Biochemist: The target is a thioredoxin from Hymenobacter: MPFSPPSPALSSDTAVLLVLLAPASEAQQQTHVAASLRALQRRLGTAVRVMKIDEARHPTVVRSFGTPELPACVLVRQGVELWRQQGLPEDEASVTRLLAAAGPA

The starting binder is a nanobody, numbered sequentially along its chain: QVQLQESGGGLVQAGGSLRLSCAASGNLSFSLLMGWYRQAPGKEREFVAGIAYTGRLEYADSVKGRFTISRDNAKNTVYLQMNSLKPEDTAVYYCAVPSPGPSGSIEPYYYWGQGTQVTVSS

Modelled complex:
């Protein structure tokens, strides 16, 4: 803990969107999904951090989430799940629900 | 930064039991994603058990019915109760947690503990 001015607590309050991906069968699909998620991350700025977890690279980590199907998204803040969705957050309705679930800090 | 500390390993005879602990400190935002892994000599690291945010428990087939994962949220600690241990369970057991990468990146970093040795003699 800081001993002089208080530390900002902004990074500890940041919501994180976990995006769980099944192995892609096509390289073009992998590139499209990654580009879409990077664009989402830029749109969200510091409000929500996007964290992509690929089953192809990290199968045991993805399995531990217990999702019935992939892809899936799980929004968390300070270790608490706020929201989840099957599928990717590709449309404005999904982004709106995501932002609403993240809420004010 | 996240630091993970495993404990509870040791030498035990086949059929015996051990209880492993993994305590998280530092940035605790993802401590609910801590899971157990193990690596036996000459083998790749493999998943053992995890707890999803929903509370759903996941186990590798080789340990189902013998191992039980649990969590103490107040202590940010995940436990692995290992019963009916077999020589095949001999390995270094690790806990791990994902973390967000650098700003603007969607790729996570993974933090691993130093591991705890479990040795099951016949």
């Amino acid at each position: 803990m800081p001993f002089s001015p208080p530390s900002p607590a902004l990074s500890s309050d940041t919501a994180v969107l976990l995006v769980l991906l099944a192995p892609a069968s096509e390289a073009q699909q992998q590139t499209h999904v990654a580009a879409s998620l990077r664009a989402l991350q830029r749109r969200l700025g510091t409000a929500v951090r996007v964290m992509k977890i690929d089953e192809a690279r990290h199968p045991t980590v993805v399995r531990s989430f217990g999702t019935p199907e992939l892809p899936a998204c799980v929004l968390v803040r300070q270790g608490v799940e706020l929201w989840r969705q099957q599928g990717l957050p590709e449309d404005e309705a999904s982004v709106t629900r995501l932002l609403a679930a993240a809420g004010p800090a | 930064q996240v630091q993970l500390q495993e404990s509870g390993g040791g030498l035990v005879q086949a059929g015996g039991s051990l209880r492993l602990s993994c305590a998280a400190s530092g940035n605790l935002s993802f401590s609910l994603l801590m899971g157990w892994y193990r690596q036996a000599p000459g083998k790749e690291r493999e998943f053992v058990a995890g707890i999803a945010y929903t509370g759903r428990l996941e186990y590798a087939d080789s340990v189902k019915g013998r191992f039980t994962i649990s969590r103490d949220n107040a202590k940010n600690t995940v436990y692995l109760q290992m019963n009916s241990l077999k020589p095949e369970d001999t390995a270094v057991y690790y806990c791990a947690v994902p973390s967000p990468g650098p700003s603007g990146s969607i790729e996570p970093y993974y933090y691993w503990g130093q591991g705890t040795q479990v040795t099951v003699s016949s």

Where do they meet?

Structural biologist: The nanobody's CDR3 runs along the target strand from Arg49 to Lys52, hydrogen-bonding to it and setting Ile106 against a neighbouring helix. CDR1 covers the target's Val16, Met51 and Val76, and CDR2 lies by its Ser64 and Gly79. All the structures and binding changes here are computed, not measured. Each mutant is compared with the template, the best design so far.

Biochemist: If the template acquires Glu58 to Lys in CDR2, which way does binding move?

Structural biologist: Sharply downward, the prediction says. Glu58 only grazes the target's Arg63, and the mutant cannot be placed with confidence. A second positive charge there may be repelled, but without a reliable structure that is conjecture.

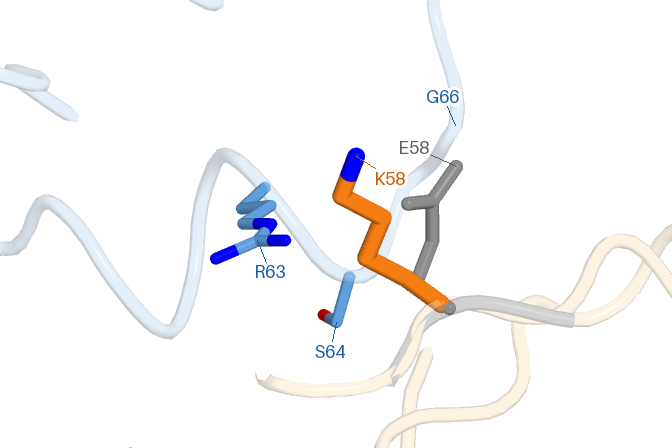
Glu58 to Lys, overlaid on the earlier pose near target Arg63, Ser64 and Gly66, with the old side chain gray, the new orange and target residues blue. Here and below, any dashes link polar atoms that lie close in one sampled model; the text follows the consensus of the predictions, so the two can differ.

Biochemist: Would Ala52 to Phe with Tyr59 to Phe, both in CDR2, change binding?

Structural biologist: Essentially no change is predicted. Ala52 touches the target's Ser64, whereas Phe52 reaches its Ile53, Val61 and Phe65; position 59 makes no lasting contact either way. The pose shifts and the binder's Phe30 leaves target Met51 and Val76, so gains and losses may cancel.

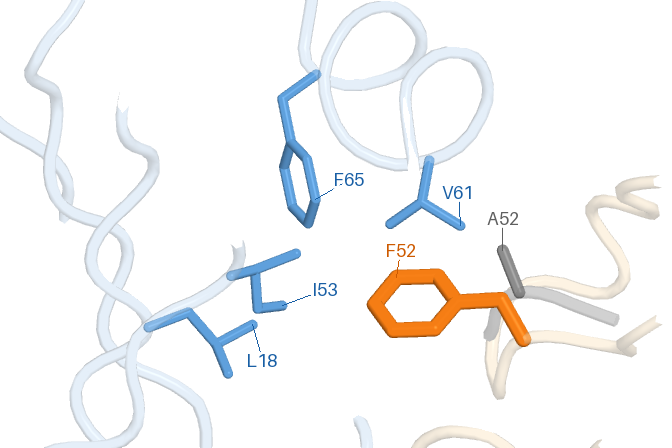
Ala52 to Phe by target Leu18, Ile53, Val61 and Phe65, with the old binder overlaid on the new pose.

Biochemist: Does Glu107 to Ala, in CDR3, gain or lose affinity?

Structural biologist: Neither; predicted affinity holds. The salt bridge to the target's Lys52 disappears, and alanine merely brushes that residue. Such bridges often contribute little, since water solvates the separated charges well.

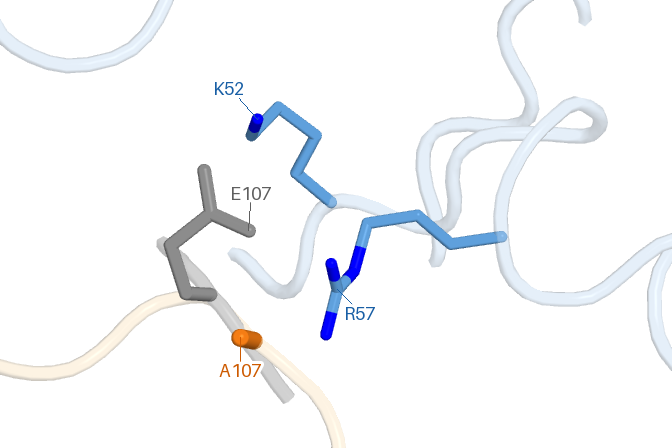
Glu107 to Ala beside target Lys52 and Arg57.

Biochemist: Would Pro98 to Leu, also in CDR3, bind less well?

Structural biologist: No, it is predicted to bind far better, and becomes the template. Pro98 hardly reaches the target's Met51, while leucine rests against its His58. The pose shifts too: the binder's Ser29 trades its hydrogen bond with target Gly79 for one to the Leu10 backbone and touches Ser12, while binder Phe30 also meets Leu10. The gain may owe as much to this reseating as to leucine's own contact.

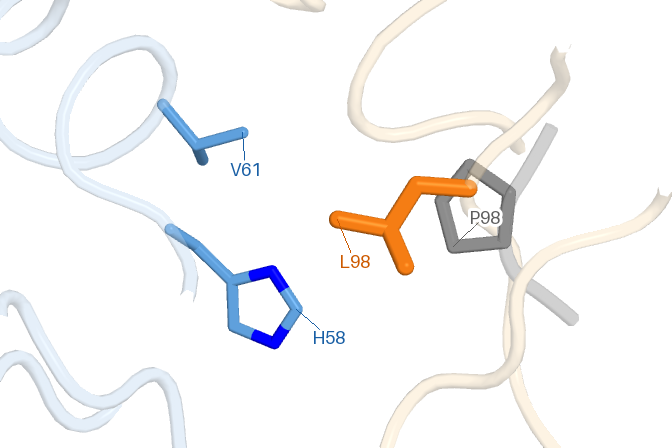
Pro98 to Leu near target His58 and Val61, with the old binder overlaid on the new pose.

Biochemist: Suppose this template takes Ile106 to Lys. Where does binding go?

Structural biologist: Downward, in the model. Isoleucine nestles among the target's Ala34, Leu37, Arg38, Val50 and Lys52. Lysine keeps the backbone hydrogen bond to Lys52 but loses that packing, presumably because a charged tip suits a greasy recess poorly.

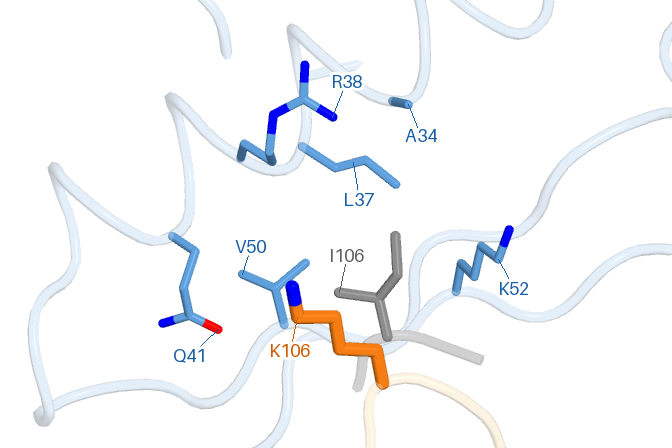
Ile106 to Lys among target Ala34, Leu37, Arg38, Gln41, Val50 and Lys52.

Biochemist: Would Tyr53 to Phe in CDR2, with Tyr110 to Phe in CDR3, bind any differently?

Structural biologist: Not appreciably, as computed. Position 53 loses a hydrogen bond to the target's Gly79 backbone but still lies against Phe65, Val76 and Gly79. Position 110 stays on target His58. Both hydroxyls look dispensable.

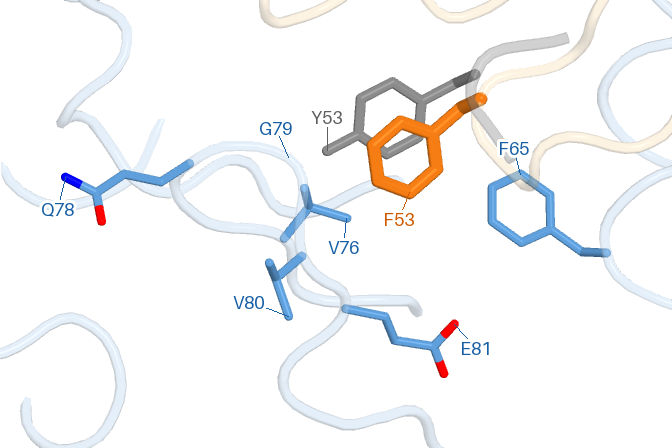
Tyr53 to Phe near target Phe65, Val76 and Gly79.

Biochemist: Tell me whether Tyr53 to Phe with Arg56 to Phe, both in CDR2, gains or loses affinity.

Structural biologist: Predicted affinity stays level. Phe53 again gives up the hydrogen bond. Arg56 touches the target's Ser64, and Phe56 adds Thr60 and Arg63, but covering this polar helix surface apparently earns little.

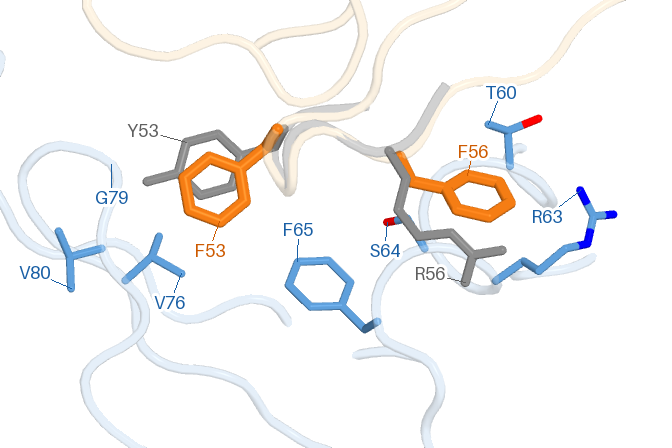
Tyr53 to Phe and Arg56 to Phe by target Thr60, Arg63, Ser64, Phe65, Val76 and Gly79.

Biochemist: Would Leu32 to Phe in CDR1, with Pro102 to Ala in CDR3, weaken binding?

Structural biologist: No, it should bind about as well, by prediction. Phe32 keeps leucine's contacts with the target's Leu18, Met51 and Val61 and adds Ile53, so either hydrophobic side chain seems to serve. Position 102 bonds to target Arg49 through its backbone, which alanine preserves.

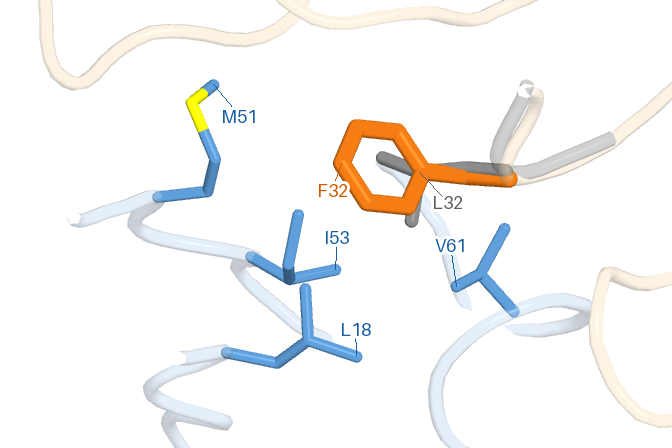
Leu32 to Phe against target Leu18, Met51, Ile53 and Val61.

Biochemist: If the template acquires Leu98 to Phe, which direction does binding take?

Structural biologist: Steeply downward, according to the model. The ring keeps the target's His58 and adds Met51, Ile53 and Val61. However, the binder's Leu32 loses Val61, and its Tyr53 loses the bond to Gly79. The bulk may unsettle its neighbours, though the contacts hardly explain so large a drop.

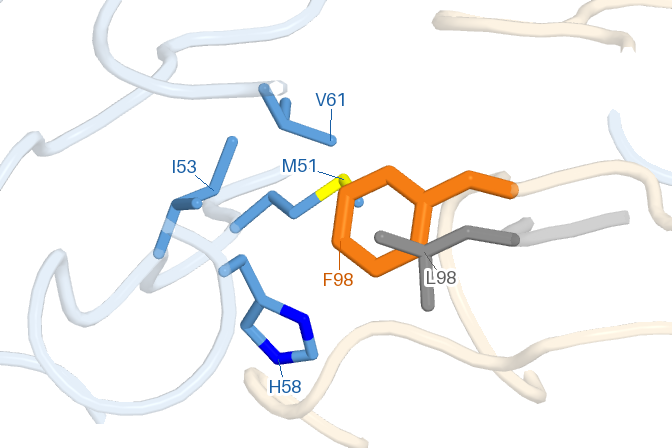
Leu98 to Phe among target Met51, Ile53, His58 and Val61.

Biochemist: Would Ile106 to Val with Pro108 to Asn, both in CDR3, alter binding?

Structural biologist: Yes, it is predicted to be much weaker. Valine retains most of isoleucine's contacts but not the target's Ala34. Asn108 replaces proline's packing against target Ile53 and His58 with hydrogen bonds to His58 and the Lys52 backbone. Poorer filling or a floppier loop could be responsible; the substitutions cannot be separated here.

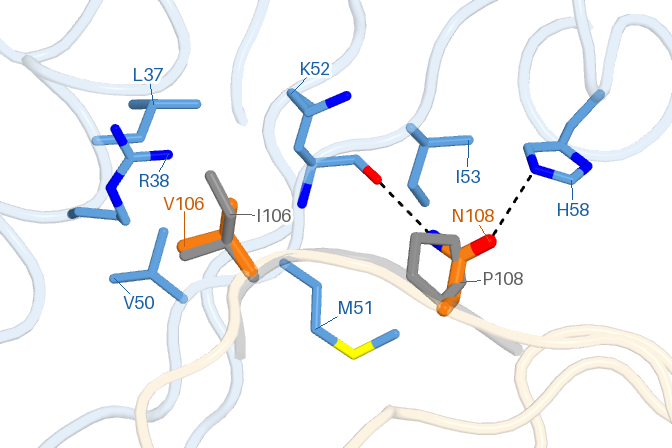
Ile106 to Val and Pro108 to Asn by target Leu37, Arg38, Val50, Lys52, Ile53 and His58.

Biochemist: Does Ser99 to Arg, in CDR3, raise or lower affinity?

Structural biologist: Neither, in the calculation. Serine skims the target's Met51 and arginine skims its Leu10. Neither really engages, which probably explains the tolerance.

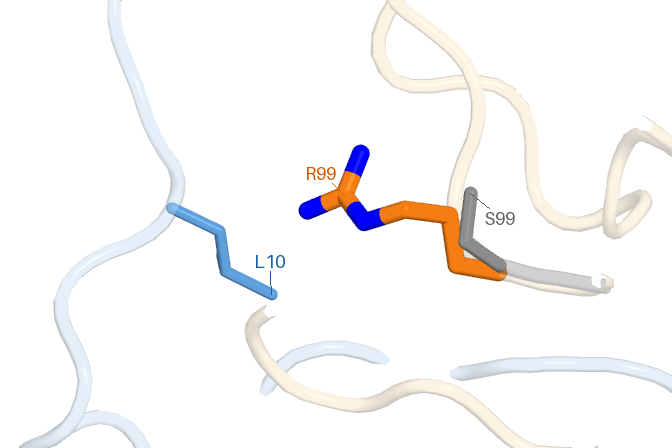
Ser99 to Arg near target Leu10.

Biochemist: Would Ser105 to Asn, in the same loop, bind less well?

Structural biologist: No, about equally well is the expectation. Both residues hydrogen-bond to the target's Arg49 through their backbone, so the side chain seems secondary.

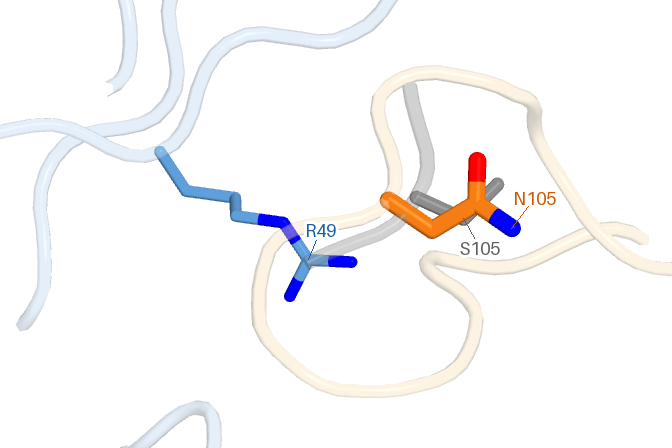
Ser105 to Asn beside target Arg49.

Biochemist: Give the template Arg56 to Lys. Which way does binding move?

Structural biologist: Probably nowhere; the prediction is flat. Lysine keeps both the positive charge and the contact with the target's Ser64.

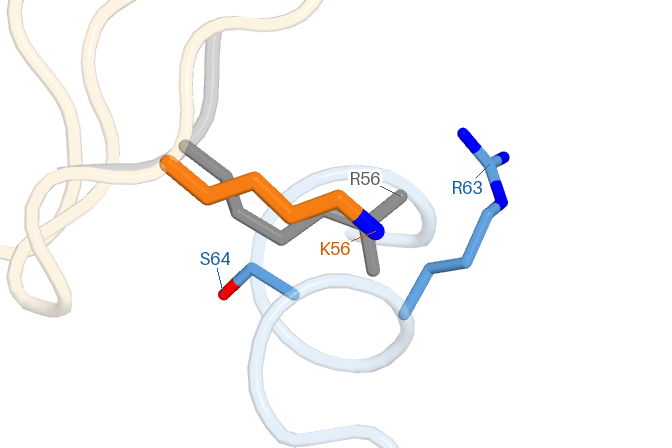
Arg56 to Lys near target Arg63 and Ser64.

Biochemist: Would Tyr53 to His with Arg56 to Tyr make any difference?

Structural biologist: Essentially none is predicted. His53 keeps the target's Phe65 and Gly79 but loses Val76 and the hydrogen bond. Tyr56 spreads from target Ser64 onto Thr60 and Arg63, as phenylalanine does. Both positions appear permissive.

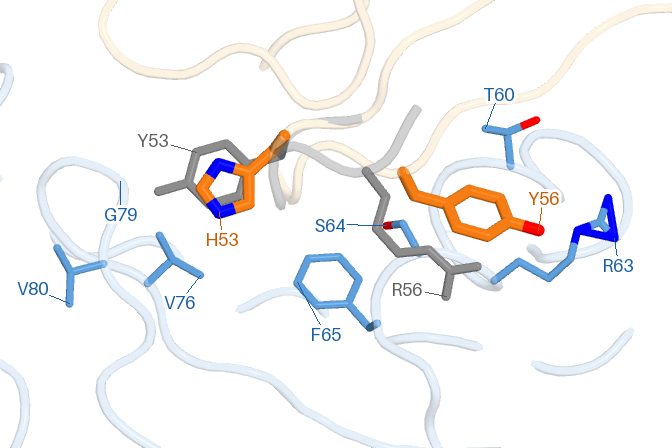
Tyr53 to His and Arg56 to Tyr by target Thr60, Arg63, Ser64, Phe65, Val76 and Gly79.

Biochemist: Does Ser103 to His with Pro108 to His, both in CDR3, gain or lose affinity?

Structural biologist: It loses a great deal of predicted affinity. Position 103 has no stable contact before or after. His108 keeps the target's Ile53 and His58, adds Met51, and hydrogen-bonds to His58 and the Lys52 backbone, so the contacts don't explain the loss. Both mutants lacking Pro108 fare badly, suggesting its ring braces the loop, although each carries another substitution.

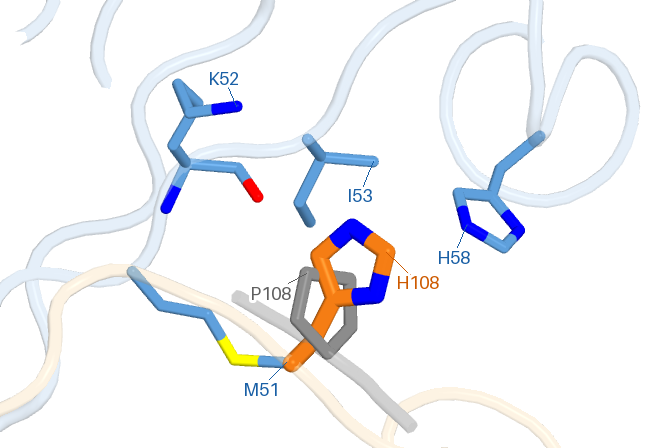
Pro108 to His against target Met51, Lys52, Ile53 and His58.

Biochemist: Would Tyr53 to Leu bind less well than the template?

Structural biologist: No, about as well in the model. Leucine stays against the target's Val76 and Gly79, giving up Phe65 and the hydrogen bond. Even an aromatic ring seems optional here.

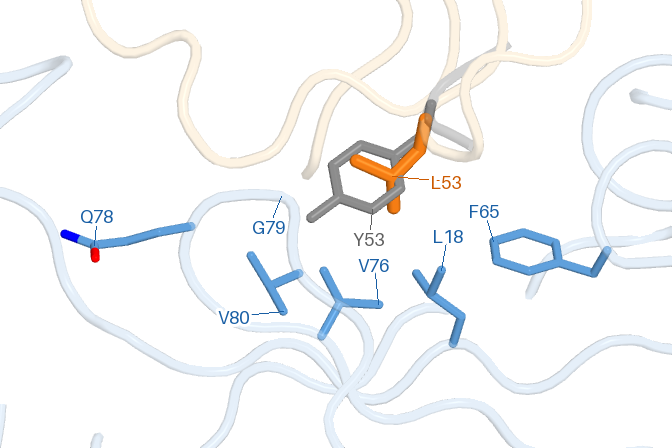
Tyr53 to Leu near target Phe65, Val76 and Gly79.

Biochemist: If the template acquires Ala52 to Val in CDR2 and Pro100 to Val in CDR3, where does binding go?

Structural biologist: Upward, by prediction, and this becomes the template. Val52 settles against the target's Ser64, which alanine now scarcely reaches. Val100 keeps proline's contacts with target Leu10 and Met51 and adds Arg49. Snugger filling at either spot could account for it, so neither substitution takes the credit alone.

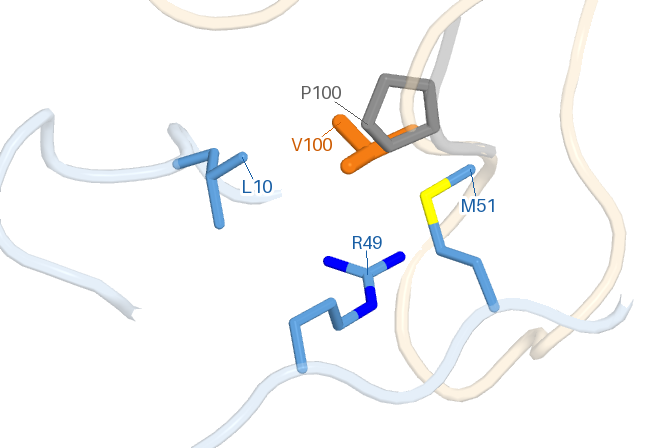
Pro100 to Val beside target Leu10, Arg49 and Met51.

Biochemist: Would Phe30 to Leu, in CDR1, bind differently from this template?

Structural biologist: Yes, more weakly, as modelled. Phenylalanine spans the target's Leu10, Val16 and Met51. Leucine misses Met51, and the binder's Val100 loses that contact too. The smaller side chain seems to underfill this hydrophobic patch.

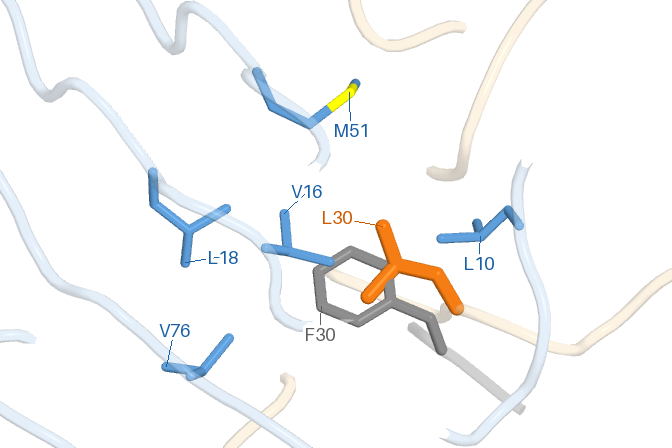
Phe30 to Leu near target Leu10, Val16, Leu18, Met51 and Val76.

Biochemist: Tell me whether Ile106 to Asp gains or loses affinity.

Structural biologist: It is predicted to lose affinity. Aspartate keeps the backbone bond to the target's Lys52 and adds a salt bridge with it, but abandons Ala34, Leu37, Arg38 and Val50. With either charge doing worse, hydrophobic filling looks like what counts.

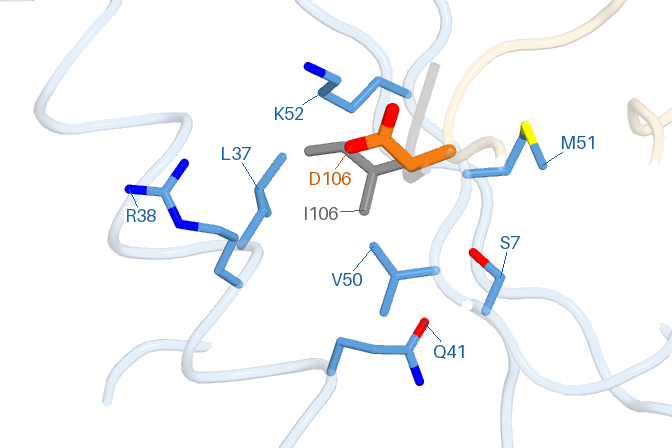
Ile106 to Asp among target Leu37, Arg38, Val50 and Lys52.

Biochemist: Which design comes out best overall?

Structural biologist: The one carrying Pro98 to Leu, Ala52 to Val and Pro100 to Val. It is predicted to bind far better than the start, with a confidently modelled interface: QVQLQESGGGLVQAGGSLRLSCAASGNLSFSLLMGWYRQAPGKEREFVAGIVYTGRLEYADSVKGRFTISRDNAKNTVYLQMNSLKPEDTAVYYCAVLSVGPSGSIEPYYYWGQGTQVTVSS

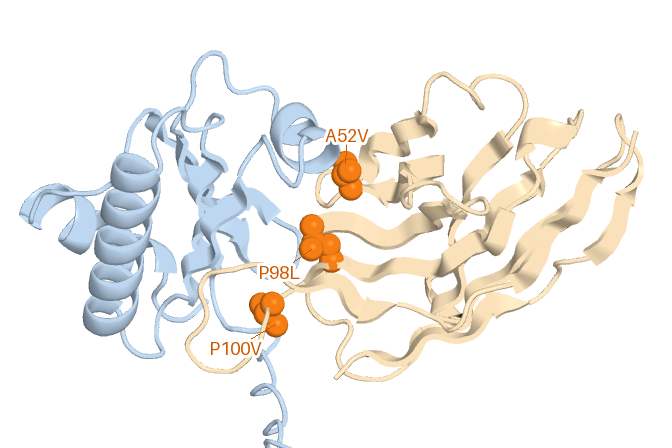
The final complex, with the target pale blue, the binder pale orange and side chains that differ from the start as orange spheres.

Biochemist: So what does this target want from a binder?

Structural biologist: The predictions favor hydrophobic side chains of the right size. That means isoleucine at binder position 106, in the recess by target Leu37 and Val50; phenylalanine at 30, across target Leu10, Val16 and Met51; and leucine at 98, against target His58. Position 32 accepts leucine or phenylalanine. Valines at 52 and 100 are favored as a pair, and Pro108 is probably worth keeping. CDR3's backbone hydrogen bonds to target Arg49 and Lys52 accompany this packing, while binder positions 53, 56, 99, 105 and 107 tolerate the changes tried.

The predictions disfavor a charge at binder position 106, lysine at 58, shrinking Phe30 to leucine, and proline or phenylalanine at 98. Extra contacts, hydrogen bonds or salt bridges are not enough by themselves to improve predicted binding.